Reshaping a minibinder for the ribonuclease VapC

The target is the archaeal ribonuclease VapC.

Target sequence: MKGKESKLLDSSAWLSYFFGESKKIQAMVESEQLLYTSVISLFEIKRKFLREGIKDGSAALEFIKERSIVVELDEKIAEKAAAISVQKKLHAIDALIYATAIDSNAVLITGDRDFEGIDHAVVIK

Starting binder sequence: QSVIFELIEIIFALILQLRNLFKQLKKSDDEEERAEIQKKIEEVRAEMDVVWKALKEEKAKAQ

Predicted starting complex, target first:
């Protein structure tokens, strides 16, 4: 049972999958295990594509929505994130994503080294 | 527009193929059919790796 923990992939993890940068993330996405995504990661990916002049990033967003459960940002997550941001000294967006993972009983999968050493977060290069 | 944007469009077309294959896998109960779908997924991933390498080379030229 231990090996069936749910995972939440942030935007850096999803981008790593799309661009073939991690075998570990590829294995997670291409398995049948339950994955979560914060709605905030959809925002981050869309914004990145717009800033880079990528005209049609909708394929990537549709893939994420089909492959994972997108978790909405609600009052419960927002208030948890505020406490987490202060306690763990995380930037606002990072704290919101982390709080989403905790609320979903999922391990955060990220390429962001700001999460090094933080419980329930796995940093993958 | 450049070759770079064309390569990114190819990556996204391949992502849509993966989306369809994952939908097929989710609906399939047959082990042999699931294995065939997984093989197609790996083939699409291999194509994406080729395109990704080409994209990296084109970005290096643009410098």
């Amino acid at each position: 049972m231990k090996g069936k923990e749910s995972k939440l992939l942030d935007s850096s993890a999803w981008l790593s999958y799309f661009f073939g940068e991690s075998k570990k993330i590829q294995a997670m996405v291409e398995s049948e295990q339950l994955l979560y995504t914060s709605v905030i990661s959809l925002f981050e990916i869309k914004r990145k594509f717009l800033r880079e002049g990528i005209k049609d990033g909708s394929a990537a967003l549709e893939f994420i929505k089909e492959r994972s459960i997108v978790v909405e940002l609600d009052e419960k997550i927002a208030e948890k994130a505020a406490a987490i941001s202060v306690q763990k000294k995380l930037h606002a967006i990072d704290a919101l994503i982390y709080a989403t993972a905790i609320d979903s009983n999922a391990v955060l999968i990220t390429g962001d080294r700001d999460f090094e050493g933080i419980d329930h977060a796995v940093v993958i290069k | 527009q450049s070759v770079i944007f064309e390569l990114i469009e190819i990556i996204f077309a391949l992502i849509l193929q993966l989306r369809n294959l994952f939908k097929q896998l989710k609906k399939s109960d047959d082990e042999e059919e699931r294995a065939e779908i997984q093989k197609k997924i790996e083939e699409v991933r291999a194509e994406m790796d080729v395109v990704w390498k080409a994209l990296k080379e084109e970005k290096a030229k643009a410098q």

All structures and binding outcomes here are computed predictions, not measurements.

Problem, round 1: After Leu16Phe + Arg45Pro in the binder, does predicted binding go down?

Solution: Yes, it goes down. Position 16 lies in the binder's first helix and 45 in its second. Proline tends to disrupt helices, which may contribute, but neither design is placed reliably on the target, so contacts offer no explanation. The starting design remains the parent, the best design so far on which each round builds.

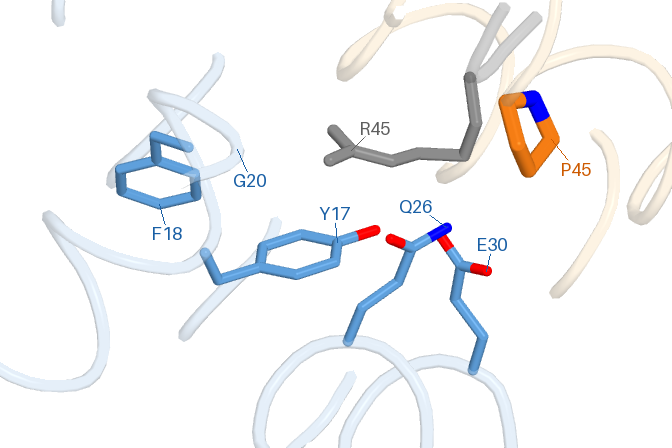
Arg45Pro, with the old side chain in gray, the new one in orange, and target residues including Tyr17, Gln26 and Glu30 in blue. Each close-up shows one of several predicted models, with close polar atoms joined by dashes; the text goes by what most predictions agree on, which may be fewer bonds.

Problem, round 2: Which way does predicted binding move with Phe12Thr + Leu16Phe + Arg45Ser + Trp52Met?

Solution: Downward, and the parent stays. The variant gives up an aromatic side chain on each helix, at 12 and 52, which could remove useful packing surface. With no dependable pose for either design, no single substitution can be blamed.

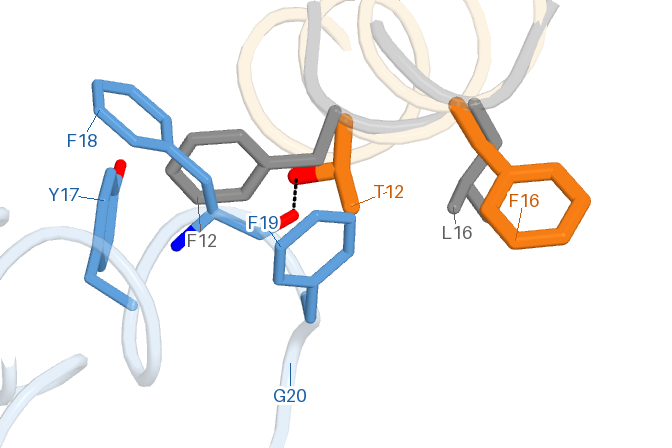
Phe12Thr + Leu16Phe near target Tyr17, Phe18, Phe19 and Gly20, with the old binder laid onto the new pose.

Problem, round 3: Is the Leu25His variant predicted to be the better binder?

Solution: No, it is predicted comparable and is not kept. The histidine, in the first helix, finds no lasting partner on the target, which fits the lack of effect.

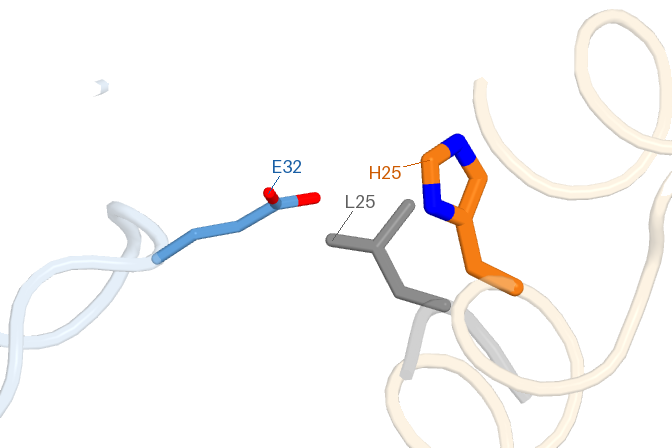
Leu25His, shown with target Glu32.

Problem, round 4: Does Lys23Arg + Arg45Lys lower predicted binding?

Solution: No, it goes up instead, and this variant becomes the parent. The binder now adopts a well-defined pose. Its Arg23, on the first helix, lies against target Glu66 and forms a salt bridge, while its Lys45 does the same with target Glu30.

Both substitutions preserve positive charge, so geometry is the likely difference: arginine ends in a broad, flat group and lysine in a compact amine. Their separate contributions are unknown.

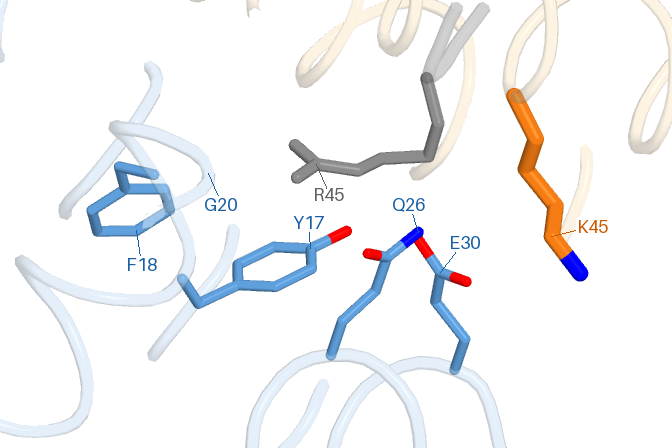
Arg45Lys with target residues including Tyr17, Gln26 and Glu30.

Problem, round 5: In which direction does Ile11Asn + Arg23Lys + Lys45Arg + Asp49Gln shift modelled binding?

Solution: Downward, so it is set aside. The pose becomes uncertain again. Binder Ile11 and Asp49 only graze target Phe18 and Gln26 in the parent, whereas the other two substitutions undo the previous round at the salt-bridging positions. That reversal is a plausible cause, though it is not tested alone.

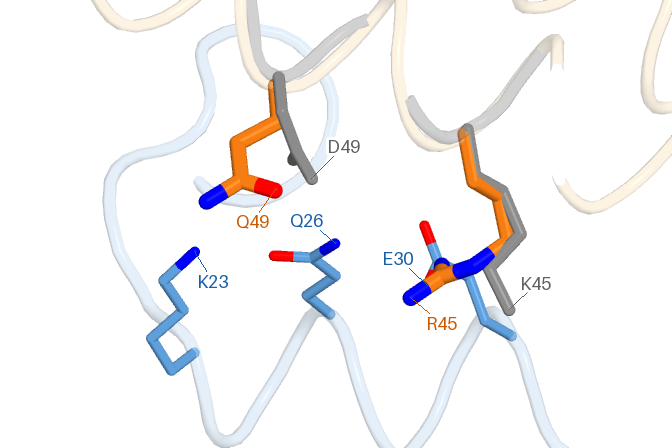
Lys45Arg + Asp49Gln near target Lys23, Gln26 and Glu30, with the variant laid onto the parent's pose.

Problem, round 6: Is Phe12Gln expected to bind better than the parent?

Solution: No, it is predicted far worse and is dropped. On the first helix, binder Phe12 nestles among target Phe49, Ile54, Asp56, Gly57 and Ala60. A flexible, polar glutamine is a poor replacement for a ring in this largely nonpolar pocket. This one substitution leaves the binder without a reliable pose, suggesting that Phe12 is an anchor.

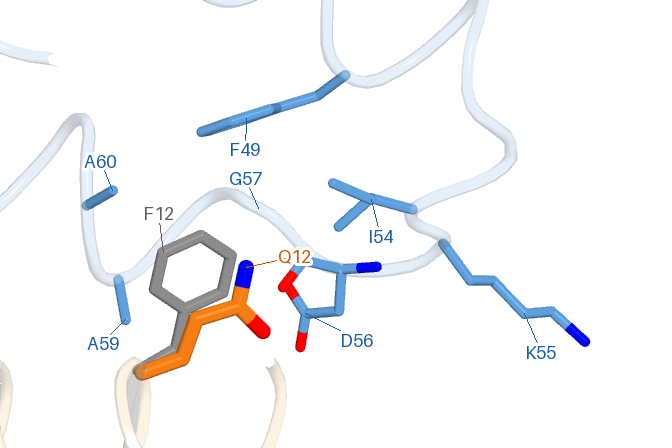
Phe12Gln with target residues including Phe49, Ile54, Gly57 and Ala60.

Problem, round 7: After Phe5Ile + Arg23His + Asp49Pro + Lys59Arg, does computed binding fall?

Solution: No, it stays about level, and the parent is retained. Binder position 5 skims target Glu52 and Ile54 with either side chain. His23 offers target Glu66 a hydrogen bond in place of the salt bridge, Pro49 loses a faint contact with target Gln26, and Arg59 drops the lysine's salt bridge to target Glu21.

Gains elsewhere may compensate: binder Ile11 reaches target Phe19, and binder Glu9 trades an unfavorable approach to target Asp56 for a hydrogen bond to the target's Lys55 backbone.

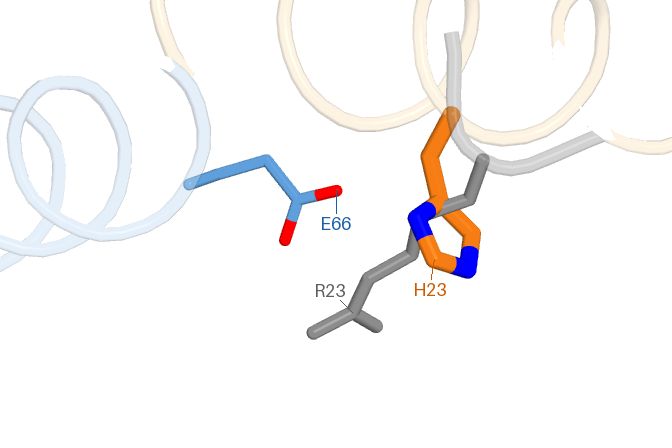
Arg23His beside target Glu66.

Problem, round 8: What happens to predicted binding with Asp49Gln + Trp52Met?

Solution: It deteriorates sharply, and the parent stands. Binder Trp52, on the second helix, rests against target Tyr17, Phe19, Gly20 and Gln26 and hydrogen-bonds to the target's Phe18 backbone. Methionine has neither the broad ring nor a side-chain donor, and the variant has no settled pose. Since Asp49 makes only a glancing contact, the tryptophan is the likelier loss.

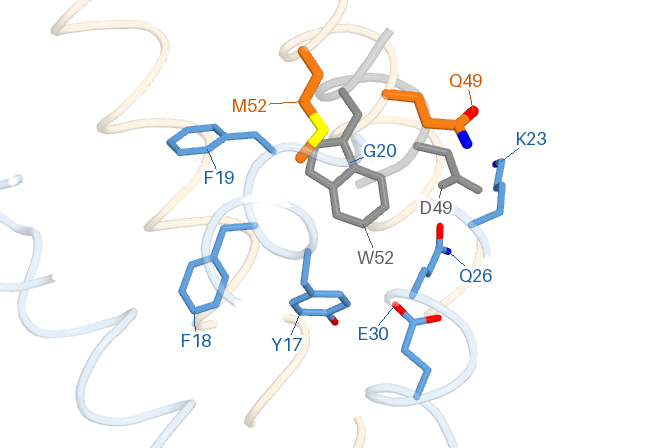
Trp52Met + Asp49Gln with target residues including Tyr17, Phe18, Phe19 and Gln26.

Problem, round 9: Does Lys45Phe make a better predicted binder?

Solution: No, a far worse one, which is discarded. The salt bridge from binder Lys45 to target Glu30 disappears, along with any trustworthy pose. A bulky, nonpolar ring probably suits this polar patch poorly, as it can neither pair with a charge nor supply a conventional hydrogen bond.

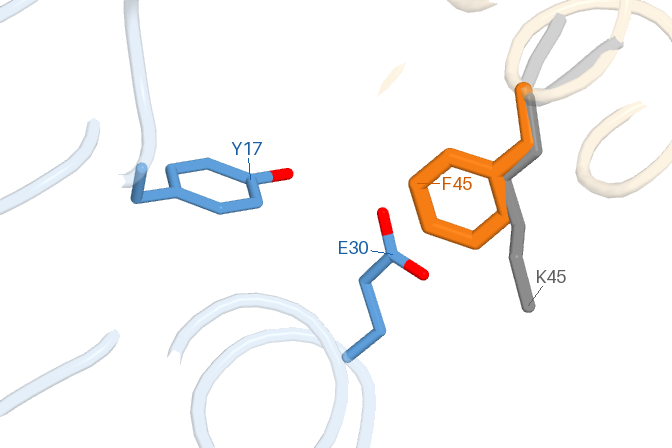
Lys45Phe near target Tyr17 and Glu30, with the variant laid onto the parent's pose.

Problem, round 10: With Gln38Trp, does predicted binding go down?

Solution: No, it rises greatly, giving a new parent. Binder Gln38, on the second helix, has no consistent partner, but tryptophan reaches the target loop of Glu30, Ser31 and Glu32. Its large ring probably helps by covering backbone and side-chain carbons, which even a polar loop provides. Elsewhere, binder Arg19 gains packing with target Phe63, and binder Phe22 with target Glu30 and Arg67.

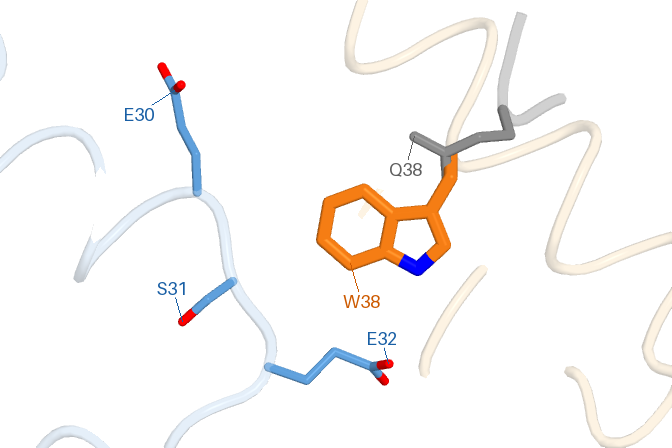
Gln38Trp with target Glu30, Ser31 and Glu32.

Problem, round 11: Which way does Ile15Leu + Leu18Val + Lys26Val + Lys45Leu take modelled binding?

Solution: Steeply downward, so none is kept. In the parent, binder Ile15 meets target Tyr17, Phe18 and Phe63, and binder Leu18 also touches that last ring. Binder Lys26 holds target Glu66 by a salt bridge and a backbone hydrogen bond, while binder Lys45 leans on target Glu30.

The variant cannot be placed with confidence. Reshaped hydrophobic packing, the loss of both lysines beside acidic residues, or the combination could be responsible.

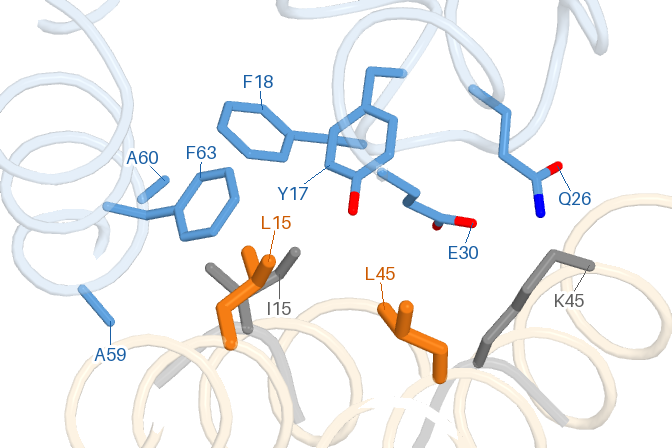
Ile15Leu + Lys45Leu with target residues including Tyr17, Phe18, Glu30 and Phe63.

Problem, round 12: Is Arg19Ala + Lys45Gln + Trp52Gln + Lys56His predicted to be the better binder?

Solution: Yes, it is predicted better, and all four are carried forward. Binder Ala19 still touches target Phe63 but surrenders the salt bridge to target Glu62, which binder Arg23 takes over. Gln45 stays against target Glu30 and adds a hydrogen bond to target Gln26.

Gln52 covers less surface than tryptophan but hydrogen-bonds to the backbone of both target Tyr17 and Phe18. His56, replacing a lysine with no stable contact, bonds to the backbone of target Phe19. Binder Asp49 also gains a salt bridge with target Lys23. This richer polar network plausibly explains the gain, though no substitution can take sole credit.

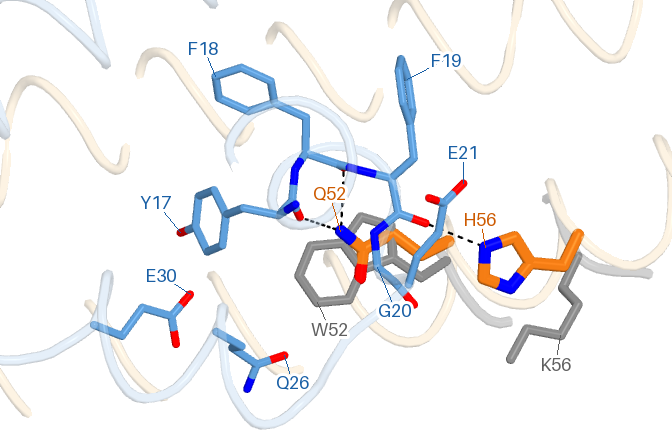
Trp52Gln + Lys56His with target residues including Tyr17, Phe18, Phe19 and Gly20.

Problem, round 13: Does Asn20Asp reduce expected binding?

Solution: No, it stays roughly level, and the parent is unchanged. Neither side chain at this first-helix position engages the target consistently. Binder Phe12 and Leu16 pick up packing around target Ala59, without evident benefit.

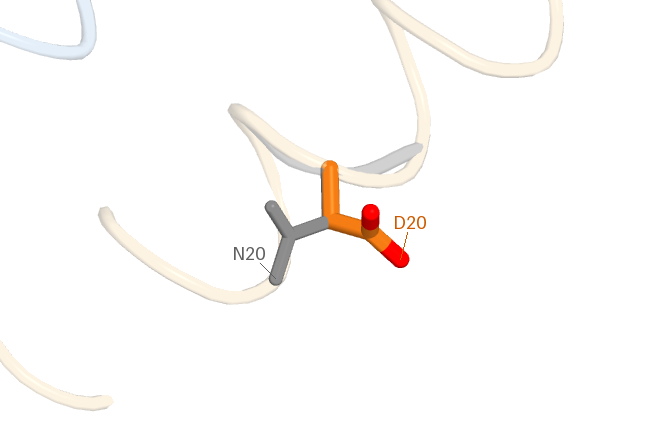
Asn20Asp, with no target residue near enough to draw.

Problem, round 14: In which direction, if any, does Phe5His + Ile15Val change predicted binding?

Solution: There is no clear change, so the pair is not adopted. Binder position 5 remains at the fringe, brushing target Glu52 and Gly53. Val15 keeps isoleucine's contacts with target Phe18 and Phe63, suggesting that a slightly smaller branched hydrophobe can do the same job.

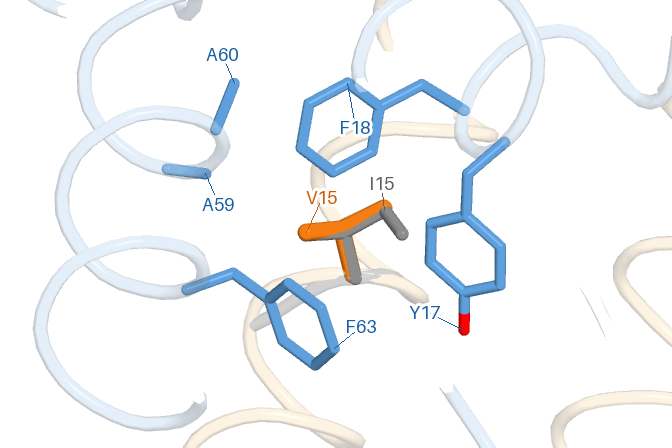
Ile15Val with target residues including Phe18, Ala60 and Phe63.

Problem, round 15: Is Gln52Ile predicted to improve on the parent?

Solution: No, it is predicted far worse, and glutamine stays. Isoleucine still sits against target Phe19 and Gly20, but its side chain cannot hydrogen-bond to the target's Tyr17 and Phe18 backbone. Binder Asp49 also loses its salt bridge, and binder Phe12 its contact with target Phe19.

Tryptophan and glutamine both carry a hydrogen-bond donor, while methionine and isoleucine do not. Position 52 therefore seems to need more than packing.

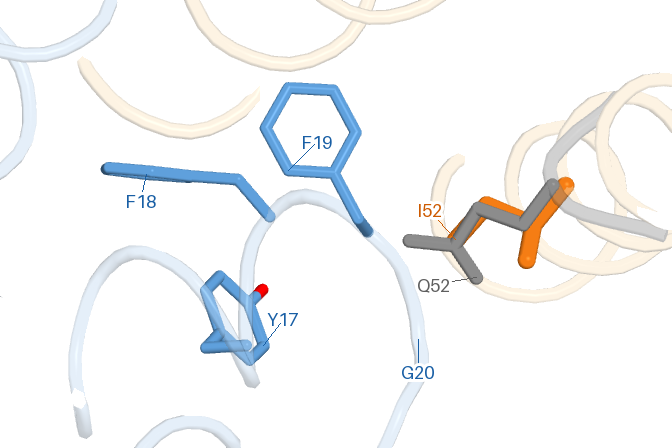
Gln52Ile with target Tyr17, Phe18, Phe19 and Gly20.

Problem, round 16: After Ile15Gln + Phe22Asn + Arg23Thr + Asp49Glu, does predicted binding drop?

Solution: Yes, by a large margin, and the parent is kept. The pose shifts. Binder Gln15 hydrogen-bonds to target Tyr17 but leaves target Phe63, and Asn22 bonds to target Glu30 instead of packing against target Phe63 and Arg67. Thr23 forfeits the salt bridges to target Glu62 and Glu66, and Glu49 the one to target Lys23. The new hydrogen bonds apparently cannot repay the lost packing and charge pairing.

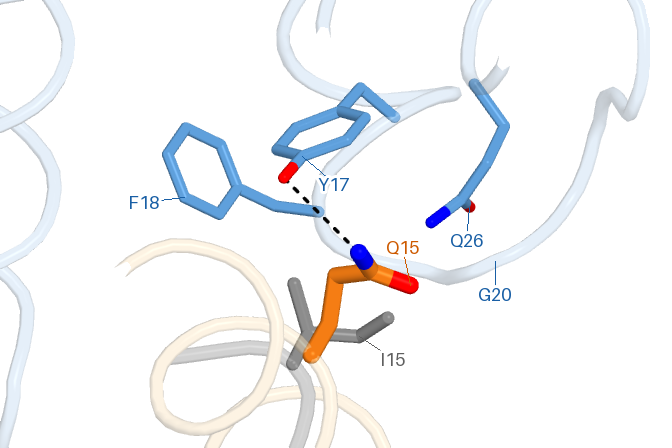
Ile15Gln near target Tyr17, Phe18, Gly20 and Gln26, with the old binder laid onto the new pose.

The best design overall comes from round 12. It differs from the start by Arg19Ala + Lys23Arg + Gln38Trp + Arg45Gln + Trp52Gln + Lys56His, has a confidently modelled interface, and is predicted to bind far better.

Final binder sequence: QSVIFELIEIIFALILQLANLFRQLKKSDDEEERAEIWKKIEEVQAEMDVVQKALHEEKAKAQ

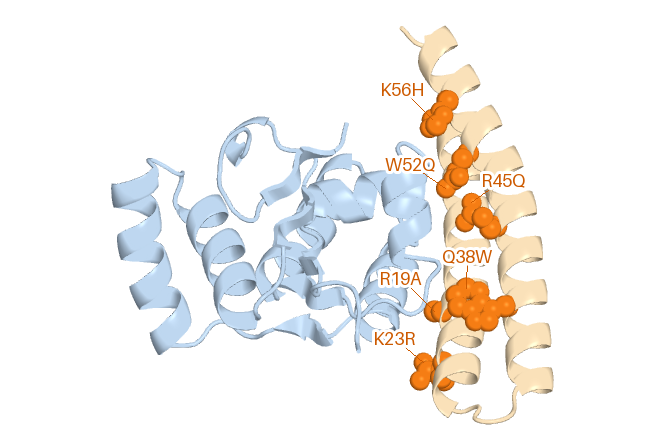
The final complex, with the target in pale blue, the binder in pale orange, and side chains that differ from the start as orange spheres.

On the binder's first helix, the predictions favor a hydrophobic face. Phe12 fills the pocket around target Phe49, Ile54 and Ala60, with binder Ile8 alongside. Isoleucine or valine at binder position 15 joins Leu18, Ala19 and Phe22 around target Phe63. Beyond that face, positive side chains are favored: binder Arg23 pairs with target Glu62 and Glu66, and binder Lys26 with the latter.

On the second helix, they favor tryptophan at 38 against the target's Glu30 to Glu32 loop, followed by well-placed polar groups. These are lysine or glutamine at 45 near target Glu30, aspartate at 49 facing target Lys23, and hydrogen-bonding side chains at 52 and 56 for the target's Tyr17 to Phe19 backbone.

Binder positions 5 and 20 appear tolerant of the changes tried. The predictions argue against replacing the ring at 12 with a polar side chain, putting purely nonpolar residues at 45 or 52, or stripping away the packing on target Phe63 together with the neighboring salt bridges.